# Side-chain replacements in a nanobody against a bacterial addiction module antidote protein

Target, a bacterial addiction module antidote protein: MSKKVKAAASWNMQERLYEDLRDPSYAAAYVNDALLEGDEVVFKTAVADVIRARGVGKVAEAAGINRVTIFKTLKPETRTSFTTYHSLLTACGIDFATRPMKPRPRSRSAHK

Starting binder, a 112-residue nanobody (VHH): EVQLVESGGGLVQAGGSLRLSCVASGINISNDILAWYRQPPGNERDWVATIVDSVTLYADSVKGRFTVSRDNAKNTLYLQMNSLEPEDTATYYCWDFHYDIWGQGTLVTVSS

Predicted starting complex, target first:
């Protein structure tokens, strides 16, 4: 991995992303897209991005949990409960909601 | 420009010791969550140790052998590795949680 070049490029992209994520509507869509992937690592990464954009200290205060707990929760290898994700996202101003799946496009066999 | 640069890796015999350094530039690491990860050859990156304020955390496999510390005056994170085992062979990376940036890594090889 060419870390020096990738680190510099990643920093610029992350700053732009974090600016966008400070908007609650953008952050909610971002997390929802990750949730729809169905992969916990993708979802956790998105949650971590929102927390970083808000500031881990501010999220910790709002969620009533310490910074060590946030770190442990967001490690890629940690299994994290729904309740914990809910608390973190609520502290970031994001509500959970469900909606019905969109209908699949009709196939030729559907007219049978 | 924000960078983390690891150094201090090398070849060491089993039972030996090694001290890794991670020098930060472009950011002040004094109040950041900082961690060491390692990537064994052909494997995924594994968490090793974390420092949050004055609290240190360790993976079970390294407890009692590794010590993470920080020198704020030098803007440097350290990993003291004692009683090294061949299973500790890996590329070691430092990581800053807040900025989500990685160093380029330093290779540690432990021979039996």
């Amino acid at each position: 991995m060419s870390k020096k070049v990738k680190a510099a490029a990643s920093w610029n992209m992350q700053e732009r992303l974090y600016e966008d994520l400070r908007d609650p509507s953008y952050a909610a869509a971002y997390v929802n897209d990750a949730l729809l992937e169905g992969d916990e690592v993708v979802f956790k990464t998105a949650v971590a991005d929102v927390i970083r954009a808000r500031g881990v200290g501010k999220v910790a205060e709002a969620a009533g949990i310490n910074r060590v707990t946030i770190f442990k929760t967001l490690k890629p290898e940690t299994r994290t409960s729904f309740t914990t994700y809910h608390s973190l996202l609520t502290a970031c101003g994001i509500d959970f909601a469900t909606r019905p799946m969109k209908p699949r496009p009709r196939s030729r066999s559907a007219h049978k | 420009e924000v960078q983390l640069v690891e150094s201090g890796g090398g070849l060491v015999q089993a039972g030996g010791s090694l001290r890794l350094s991670c020098v930060a530039s472009g950011i002040n690491i004094s109040n950041d969550i900082l961690a060491w990860y390692r990537q064994p050859p052909g494997n995924e990156r594994d968490w090793v140790a974390t420092i949050v304020d004055s609290v240190t955390l360790y993976a079970d496999s390294v407890k009692g052998r590794f010590t993470v510390s920080r020198d704020n005056a030098k803007n440097t994170l350290y990993l003291q590795m004692n009683s090294l085992e061949p299973e500790d062979t890996a590329t070691y990376y430092c990581w800053d949680f807040h900025y989500d940036i990685w160093g380029q890594g330093t290779l540690v090889t432990v021979s039996s």

The target site was mostly helical, combining hydrophobic residues (Trp11, Val56, Val68, Phe71, Leu74) with polar and charged ones (Gln14, Asp49, Arg52, Arg67, Lys72), beside a loop running from Lys75 to Glu77. All structures and binding outcomes were computed, not measured. Numbering is sequential along each chain rather than by an antibody scheme. Each candidate was compared with the parent sequence, the best design at that point.

## I33L+F97L

I33L+F97L was predicted to bind far worse. In the parent sequence, binder Ile33 (CDR1) rested on target Phe71, while binder Phe97 (CDR3) lay against target Arg52, Val56 and Leu74 and hydrogen-bonded to Arg52 through its backbone. Both positions stayed hydrophobic but changed shape, and no reliable complex was obtained.

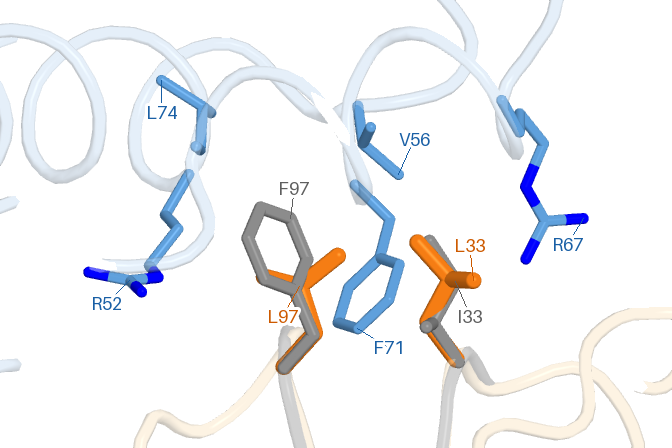
I33L+F97L superimposed on the parent pose near target Arg52, Val56, Phe71 and Leu74, with old side chains gray, new ones orange and target residues blue. Dashes in these pictures mark polar contacts in a single prediction; the text follows the consensus of the predictions, so the two can differ.

## H98W+D100Q

This candidate came out far behind in the prediction. In CDR3, His98 had only grazed target Tyr18 and Arg52, whereas Asp100 had formed a salt bridge with target Arg52 and a hydrogen bond to Gln14. The replacements added bulk and removed a charge, leaving the binding mode uncertain.

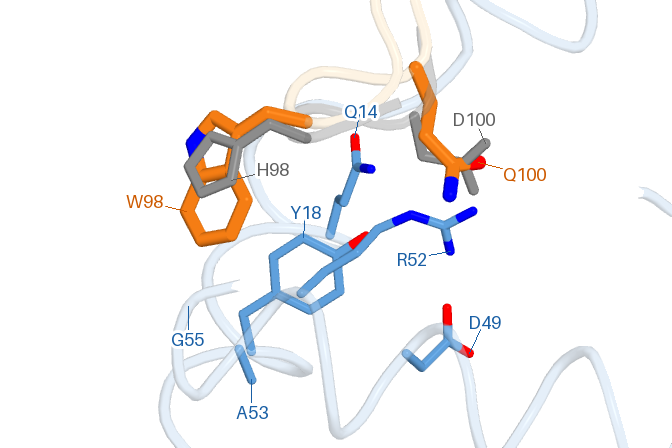
H98W+D100Q beside target Gln14, Tyr18, Asp49 and Arg52.

## D53K+L57P

D53K+L57P was predicted to weaken binding greatly. In CDR2, Asp53 had paired with target Arg67, and Leu57 had covered target Phe71 and Lys72. The candidate had no dependable pose. Lysine may have repelled the arginine, and proline may have distorted the backbone.

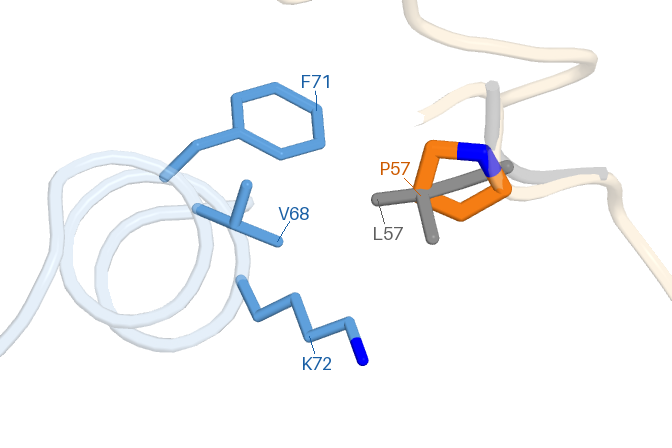
L57P overlaid on the parent pose, with target Val68, Phe71 and Lys72.

## I33L

Alone, I33L was inferior by the score. Binder Ile33 had contacted target Phe71, and the leucine variant could not be placed with confidence. Since the two residues are isomers, the result suggested that isoleucine's branching near the backbone mattered here.

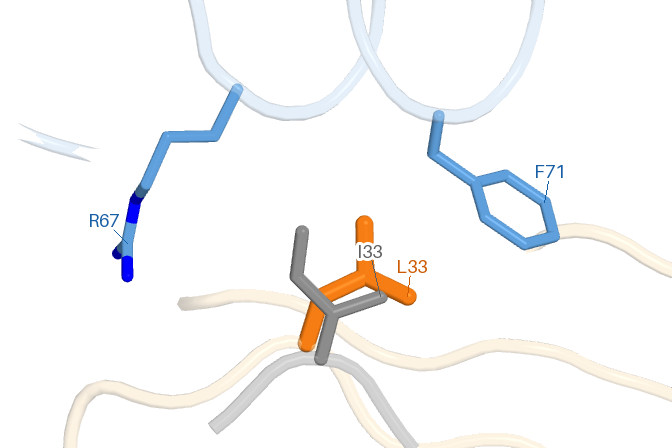
I33L next to target Arg67 and Phe71.

## F97Y

F97Y was predicted to be strongly deleterious. It added a hydroxyl to the binder ring that had lain against target Arg52, Val56 and Leu74, and no trustworthy pose emerged. This largely nonpolar surface probably offered the hydroxyl little room or no partner.

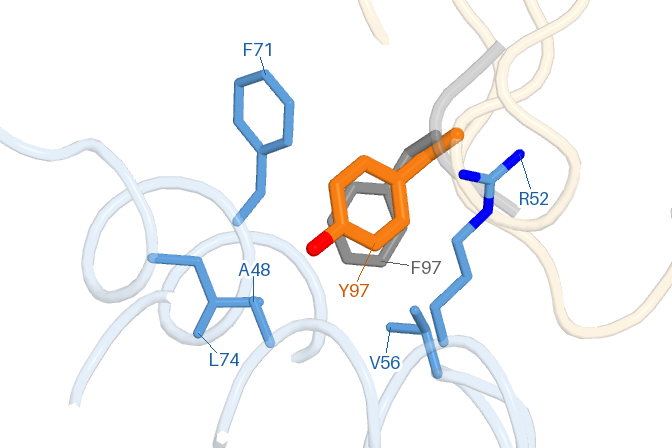
F97Y among target Ala48, Arg52, Val56, Phe71 and Leu74.

## D32N+D53G

The prediction put D32N+D53G far behind. Binder Asp32 (CDR1) had been at the fringe of target Arg67, with which binder Asp53 formed its salt bridge. Removing both negative charges plausibly cost the attraction to this arginine, although the complex was too uncertain to show it.

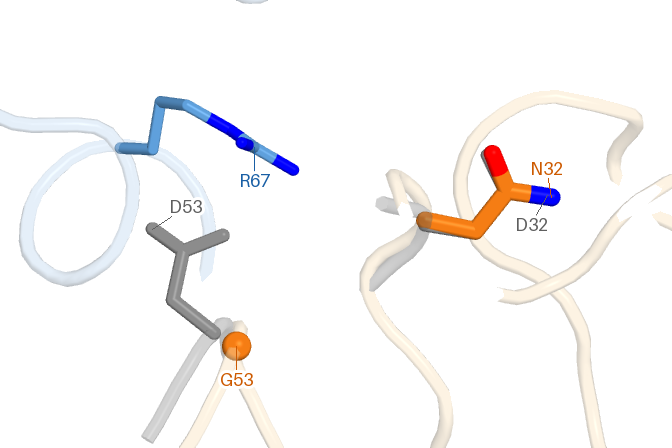
D32N+D53G placed on the parent pose beside target Arg67.

## V52L

With V52L, the nanobody was predicted to bind much worse. Binder Val52 (CDR2) had sat against target Arg67 and Val68, and the variant lacked a reliable pose. Leucine, which branches farther from the backbone, may have been too large for the space.

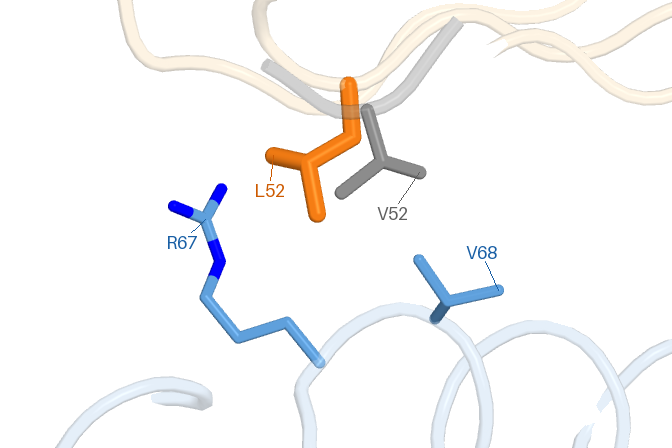
V52L superimposed on the parent pose, facing target Arg67 and Val68.

## S54G+D100N

S54G+D100N was predicted to strengthen binding greatly and became the parent sequence. Binder position 54 (CDR2) made no consistent target contact before or after. Asn100 stayed against target Arg52, giving up the salt bridge and the hydrogen bond to Gln14 but also removing a negative charge near target Asp49. Elsewhere, binder Phe97 reached target Phe71, and binder His98 reached target Val56. Relief of charge repulsion may have helped, as may glycine's backbone freedom, but the replacements were not tested separately.

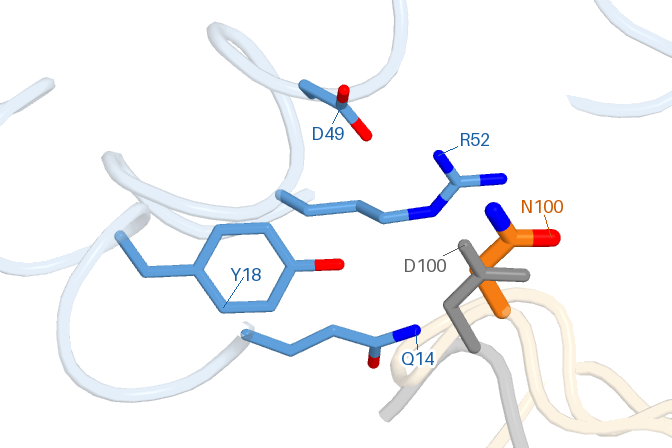
D100N with target Gln14, Tyr18, Asp49 and Arg52.

## D53E+Y99F

D53E+Y99F was predicted to bind worse. Binder Glu53 preserved the salt bridge to target Arg67 but lost the close packing that aspartate had made there. In CDR3, Phe99 lay on target Trp11, as tyrosine had, and added a backbone hydrogen bond to Gln14. The longer acid may have fitted less snugly, though the missing tyrosine hydroxyl could also have mattered.

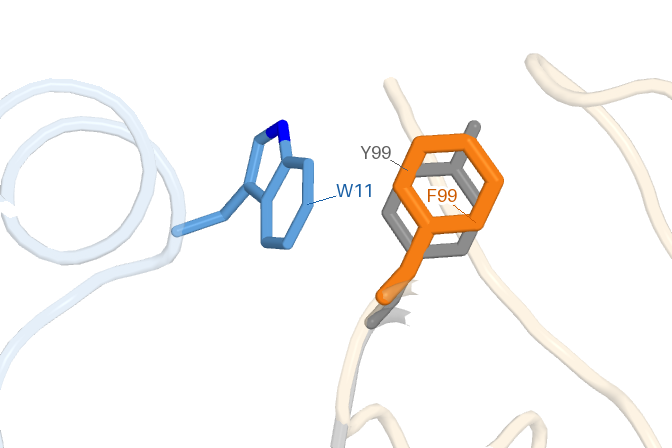
Y99F against target Trp11.

## D53Y+H98Q

This pair was markedly inferior by the score. Binder Asp53 had engaged target Arg67, and binder His98 had touched target Val56. Tyrosine could not maintain the salt bridge, a possible cause, but no dependable structure was available to apportion the loss.

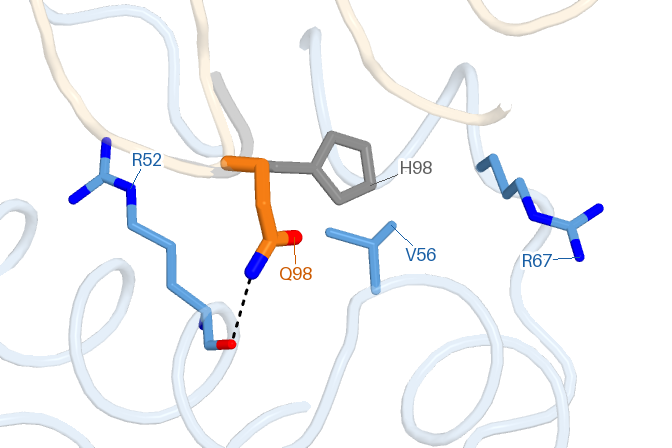
H98Q near target Arg52, Val56 and Arg67.

## T50F

T50F came out far behind in the prediction. Binder Thr50 (CDR2) had contacted target Phe71, and phenylalanine extended this to Val68 and Lys72. However, binder Tyr37, Leu57 and Trp95 lost their contacts with target Glu77, Val68 and Pro76, respectively. The large ring appeared to gain local packing by displacing the surrounding interface.

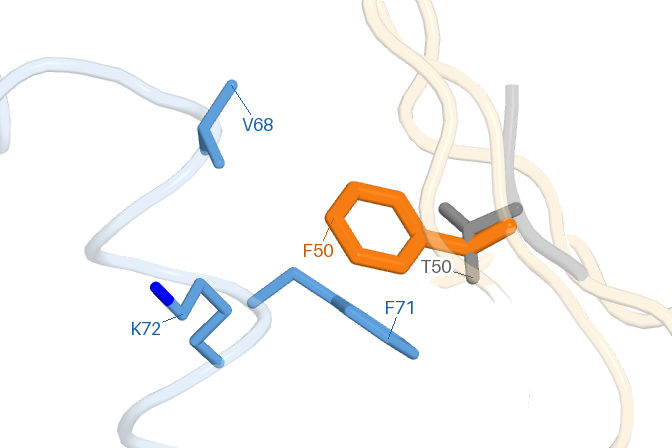
T50F beside target Val68, Phe71 and Lys72.

## D53Q+Y99H

D53Q+Y99H was predicted to weaken binding sharply. It neutralized the binder's salt-bridge partner for target Arg67 and put a smaller, more polar ring where binder Tyr99 had met target Trp11. Either could have contributed, and the resulting pose was unresolved.

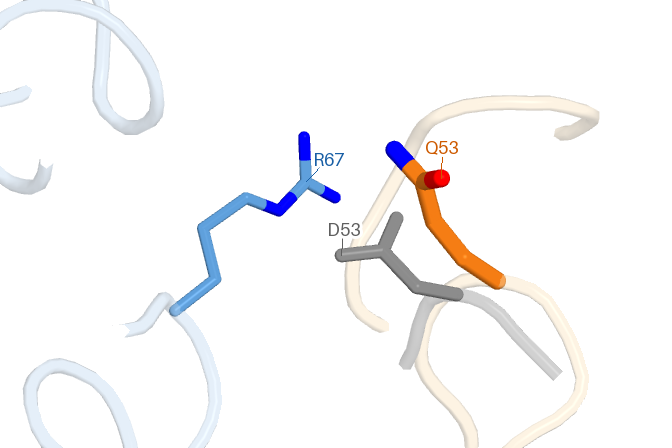
D53Q laid over the parent pose at target Arg67.

## V52I+L57P

By the score, V52I+L57P was much inferior. Binder Ile52 retained valine's contacts with target Arg67 and Val68, but Pro57 only brushed target Val68 and Lys72, where leucine had packed. Binder Asn31 lost its backbone hydrogen bond to target Arg67, Ile33 left that arginine, and Ala35 left target Phe71. New contacts from binder Ile33 to target Val56 and from the His98 backbone to target Tyr18 suggested a shifted, less favorable fit.

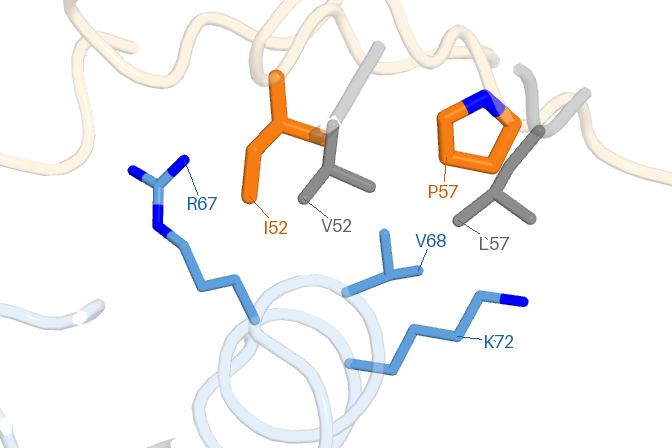
V52I+L57P with target Arg67, Val68 and Lys72.

## I33W+H98F

The prediction for I33W+H98F was strongly deleterious. Binder Ile33 had fitted against target Arg67 and Phe71, and binder His98 against target Val56. The larger aromatic side chains may have crowded these positions, and no credible pose was found.

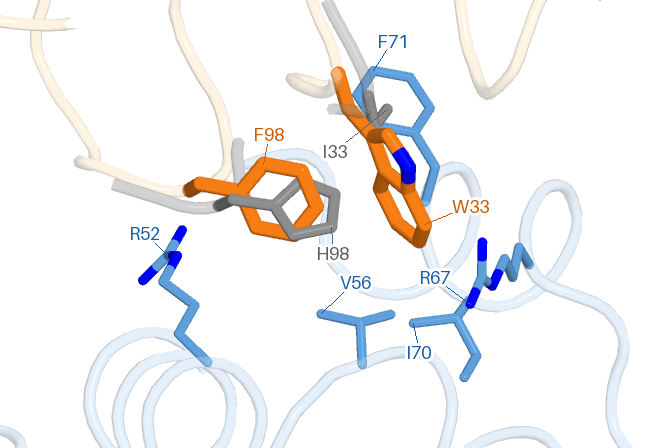
I33W+H98F around target Arg52, Val56, Arg67 and Phe71.

## L57I+Y99R

L57I+Y99R was predicted to bind better and was carried forward as the parent sequence. Binder Ile57 kept leucine's contacts with target Val68 and Lys72 and added Phe71. Binder Arg99 remained on target Trp11, where arginine can stack against the aromatic ring, and gained a backbone hydrogen bond to Gln14. That bond had also appeared with D53E+Y99F, so it did not ensure a gain, and neither replacement could be credited alone.

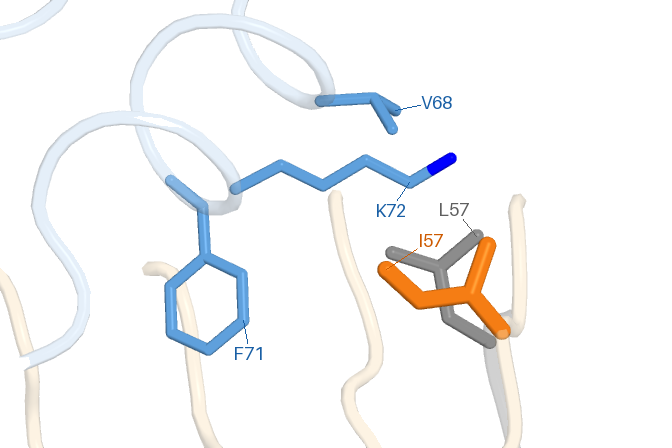
L57I facing target Val68, Phe71 and Lys72.

## F97I+N100E

F97I+N100E was predicted to bind far worse, and its pose was uncertain. Isoleucine removed the binder ring spanning target Val56, Phe71 and Leu74. Glutamate returned a negative charge to binder position 100, which had rested on target Arg52, and may have revived the repulsion from target Asp49.

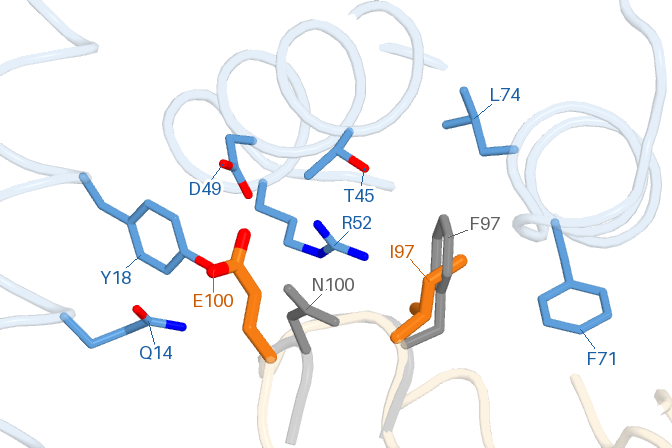
F97I+N100E superimposed on the parent pose, with target Asp49, Arg52, Phe71 and Leu74.

## H98D

H98D came out ahead in the prediction and became the parent sequence. Binder Asp98 kept histidine's contact with target Val56 but not its hydrogen bond to Arg67, so the contacts did not explain the gain. A negative charge may have suited the nearby target Arg52 and Arg67, although no salt bridge was seen.

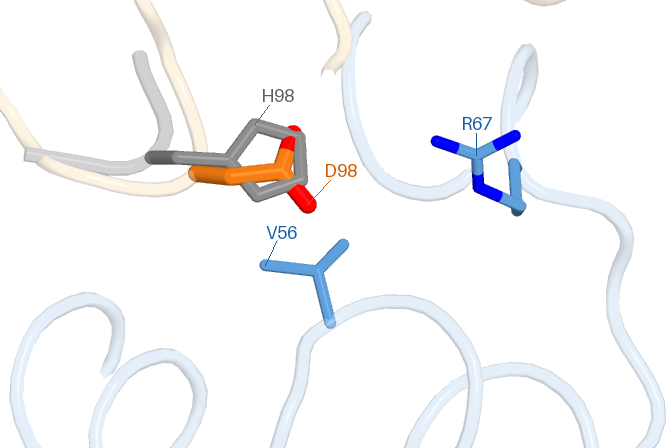
H98D near target Val56 and Arg67.

## D98S+N100P

This candidate was predicted to be highly deleterious. Binder Ser98 lost the contact with target Val56 and only skimmed Arg52, while Pro100 touched target Gln14 and Tyr18 as well as Arg52. Binder Arg99 lost its backbone bond to target Gln14, and binder Tyr37 and Trp95 separated from target Glu77 and Pro76. Proline may have reshaped CDR3, though its effect was confounded with loss of the acid.

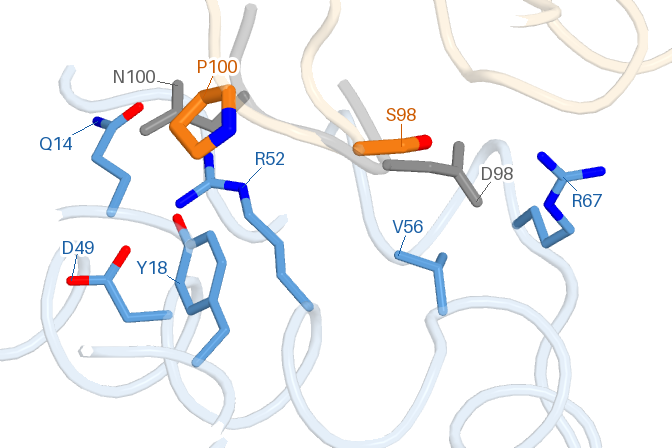
D98S+N100P among target Gln14, Tyr18, Arg52 and Val56.

## F97L+D98N

F97L+D98N was predicted to weaken binding. Binder Leu97 kept the backbone bond to target Arg52 and the contacts with Val56, Phe71 and Leu74, and binder Asn98 stayed on target Val56. Farther away, binder Ile57 lost target Val68 and Lys72. The smaller hydrophobic side chain or the missing charge may have subtly altered how the nanobody sat.

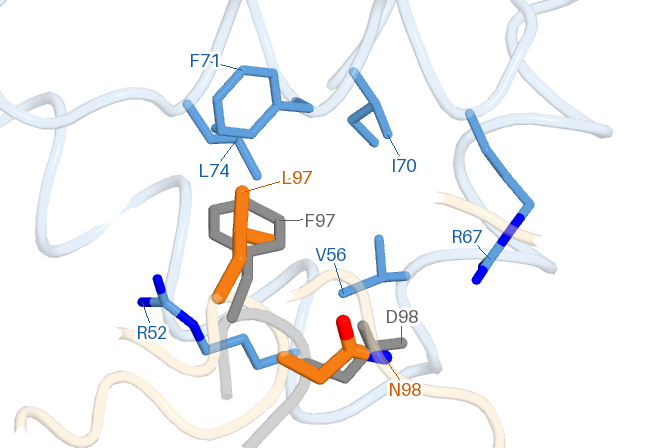
F97L+D98N with target Arg52, Val56, Phe71 and Leu74.

## Final design

The best design carried S54G+L57I+H98D+Y99R+D100N. It was predicted to bind far better than the starting nanobody, with a confidently modelled interface.

Final sequence: EVQLVESGGGLVQAGGSLRLSCVASGINISNDILAWYRQPPGNERDWVATIVDGVTIYADSVKGRFTVSRDNAKNTLYLQMNSLEPEDTATYYCWDFDRNIWGQGTLVTVSS

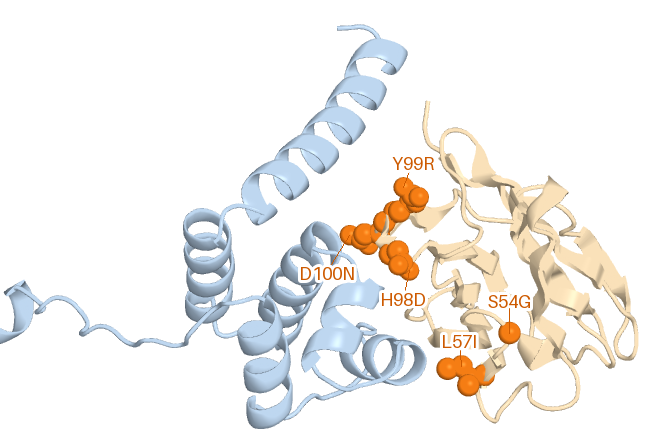
The final complex, with the target pale blue, the binder pale orange and side chains that differ from the start as orange spheres.

## What the predictions favored

The predictions favored a closely fitted hydrophobic surface around target Phe71, formed by binder Ile33, Ala35, Trp47, Thr50, Ile57, Trp95 and Phe97. Phenylalanine was preferred at binder position 97, where it also covered target Val56 and Leu74 and bonded to Arg52 through its backbone. Compact branched side chains (binder Val52, Val55 and Ile57) suited target Val68, while framework Tyr37 hydrogen-bonded to target Glu77.

Target Arg67 was best served by the binder's Asn31 backbone and a short acid at position 53. Every candidate that replaced Asp53 fell behind, although each carried a second change. In CDR3, the predictions favored aspartate at 98 and, as parts of paired replacements, arginine at 99 and a small neutral amide at 100, near target Asp49. Gly54 accompanied that amide without a steady contact of its own.

The predictions argued against leucine at binder positions 33 and 52, a bulky ring at 50 and tyrosine at 97. On the weaker evidence of paired replacements, they also disfavored proline at 57 or 100, large aromatics at 33 or 98, and an acid at 100. Additional local contacts were a poor guide when the surrounding interface loosened.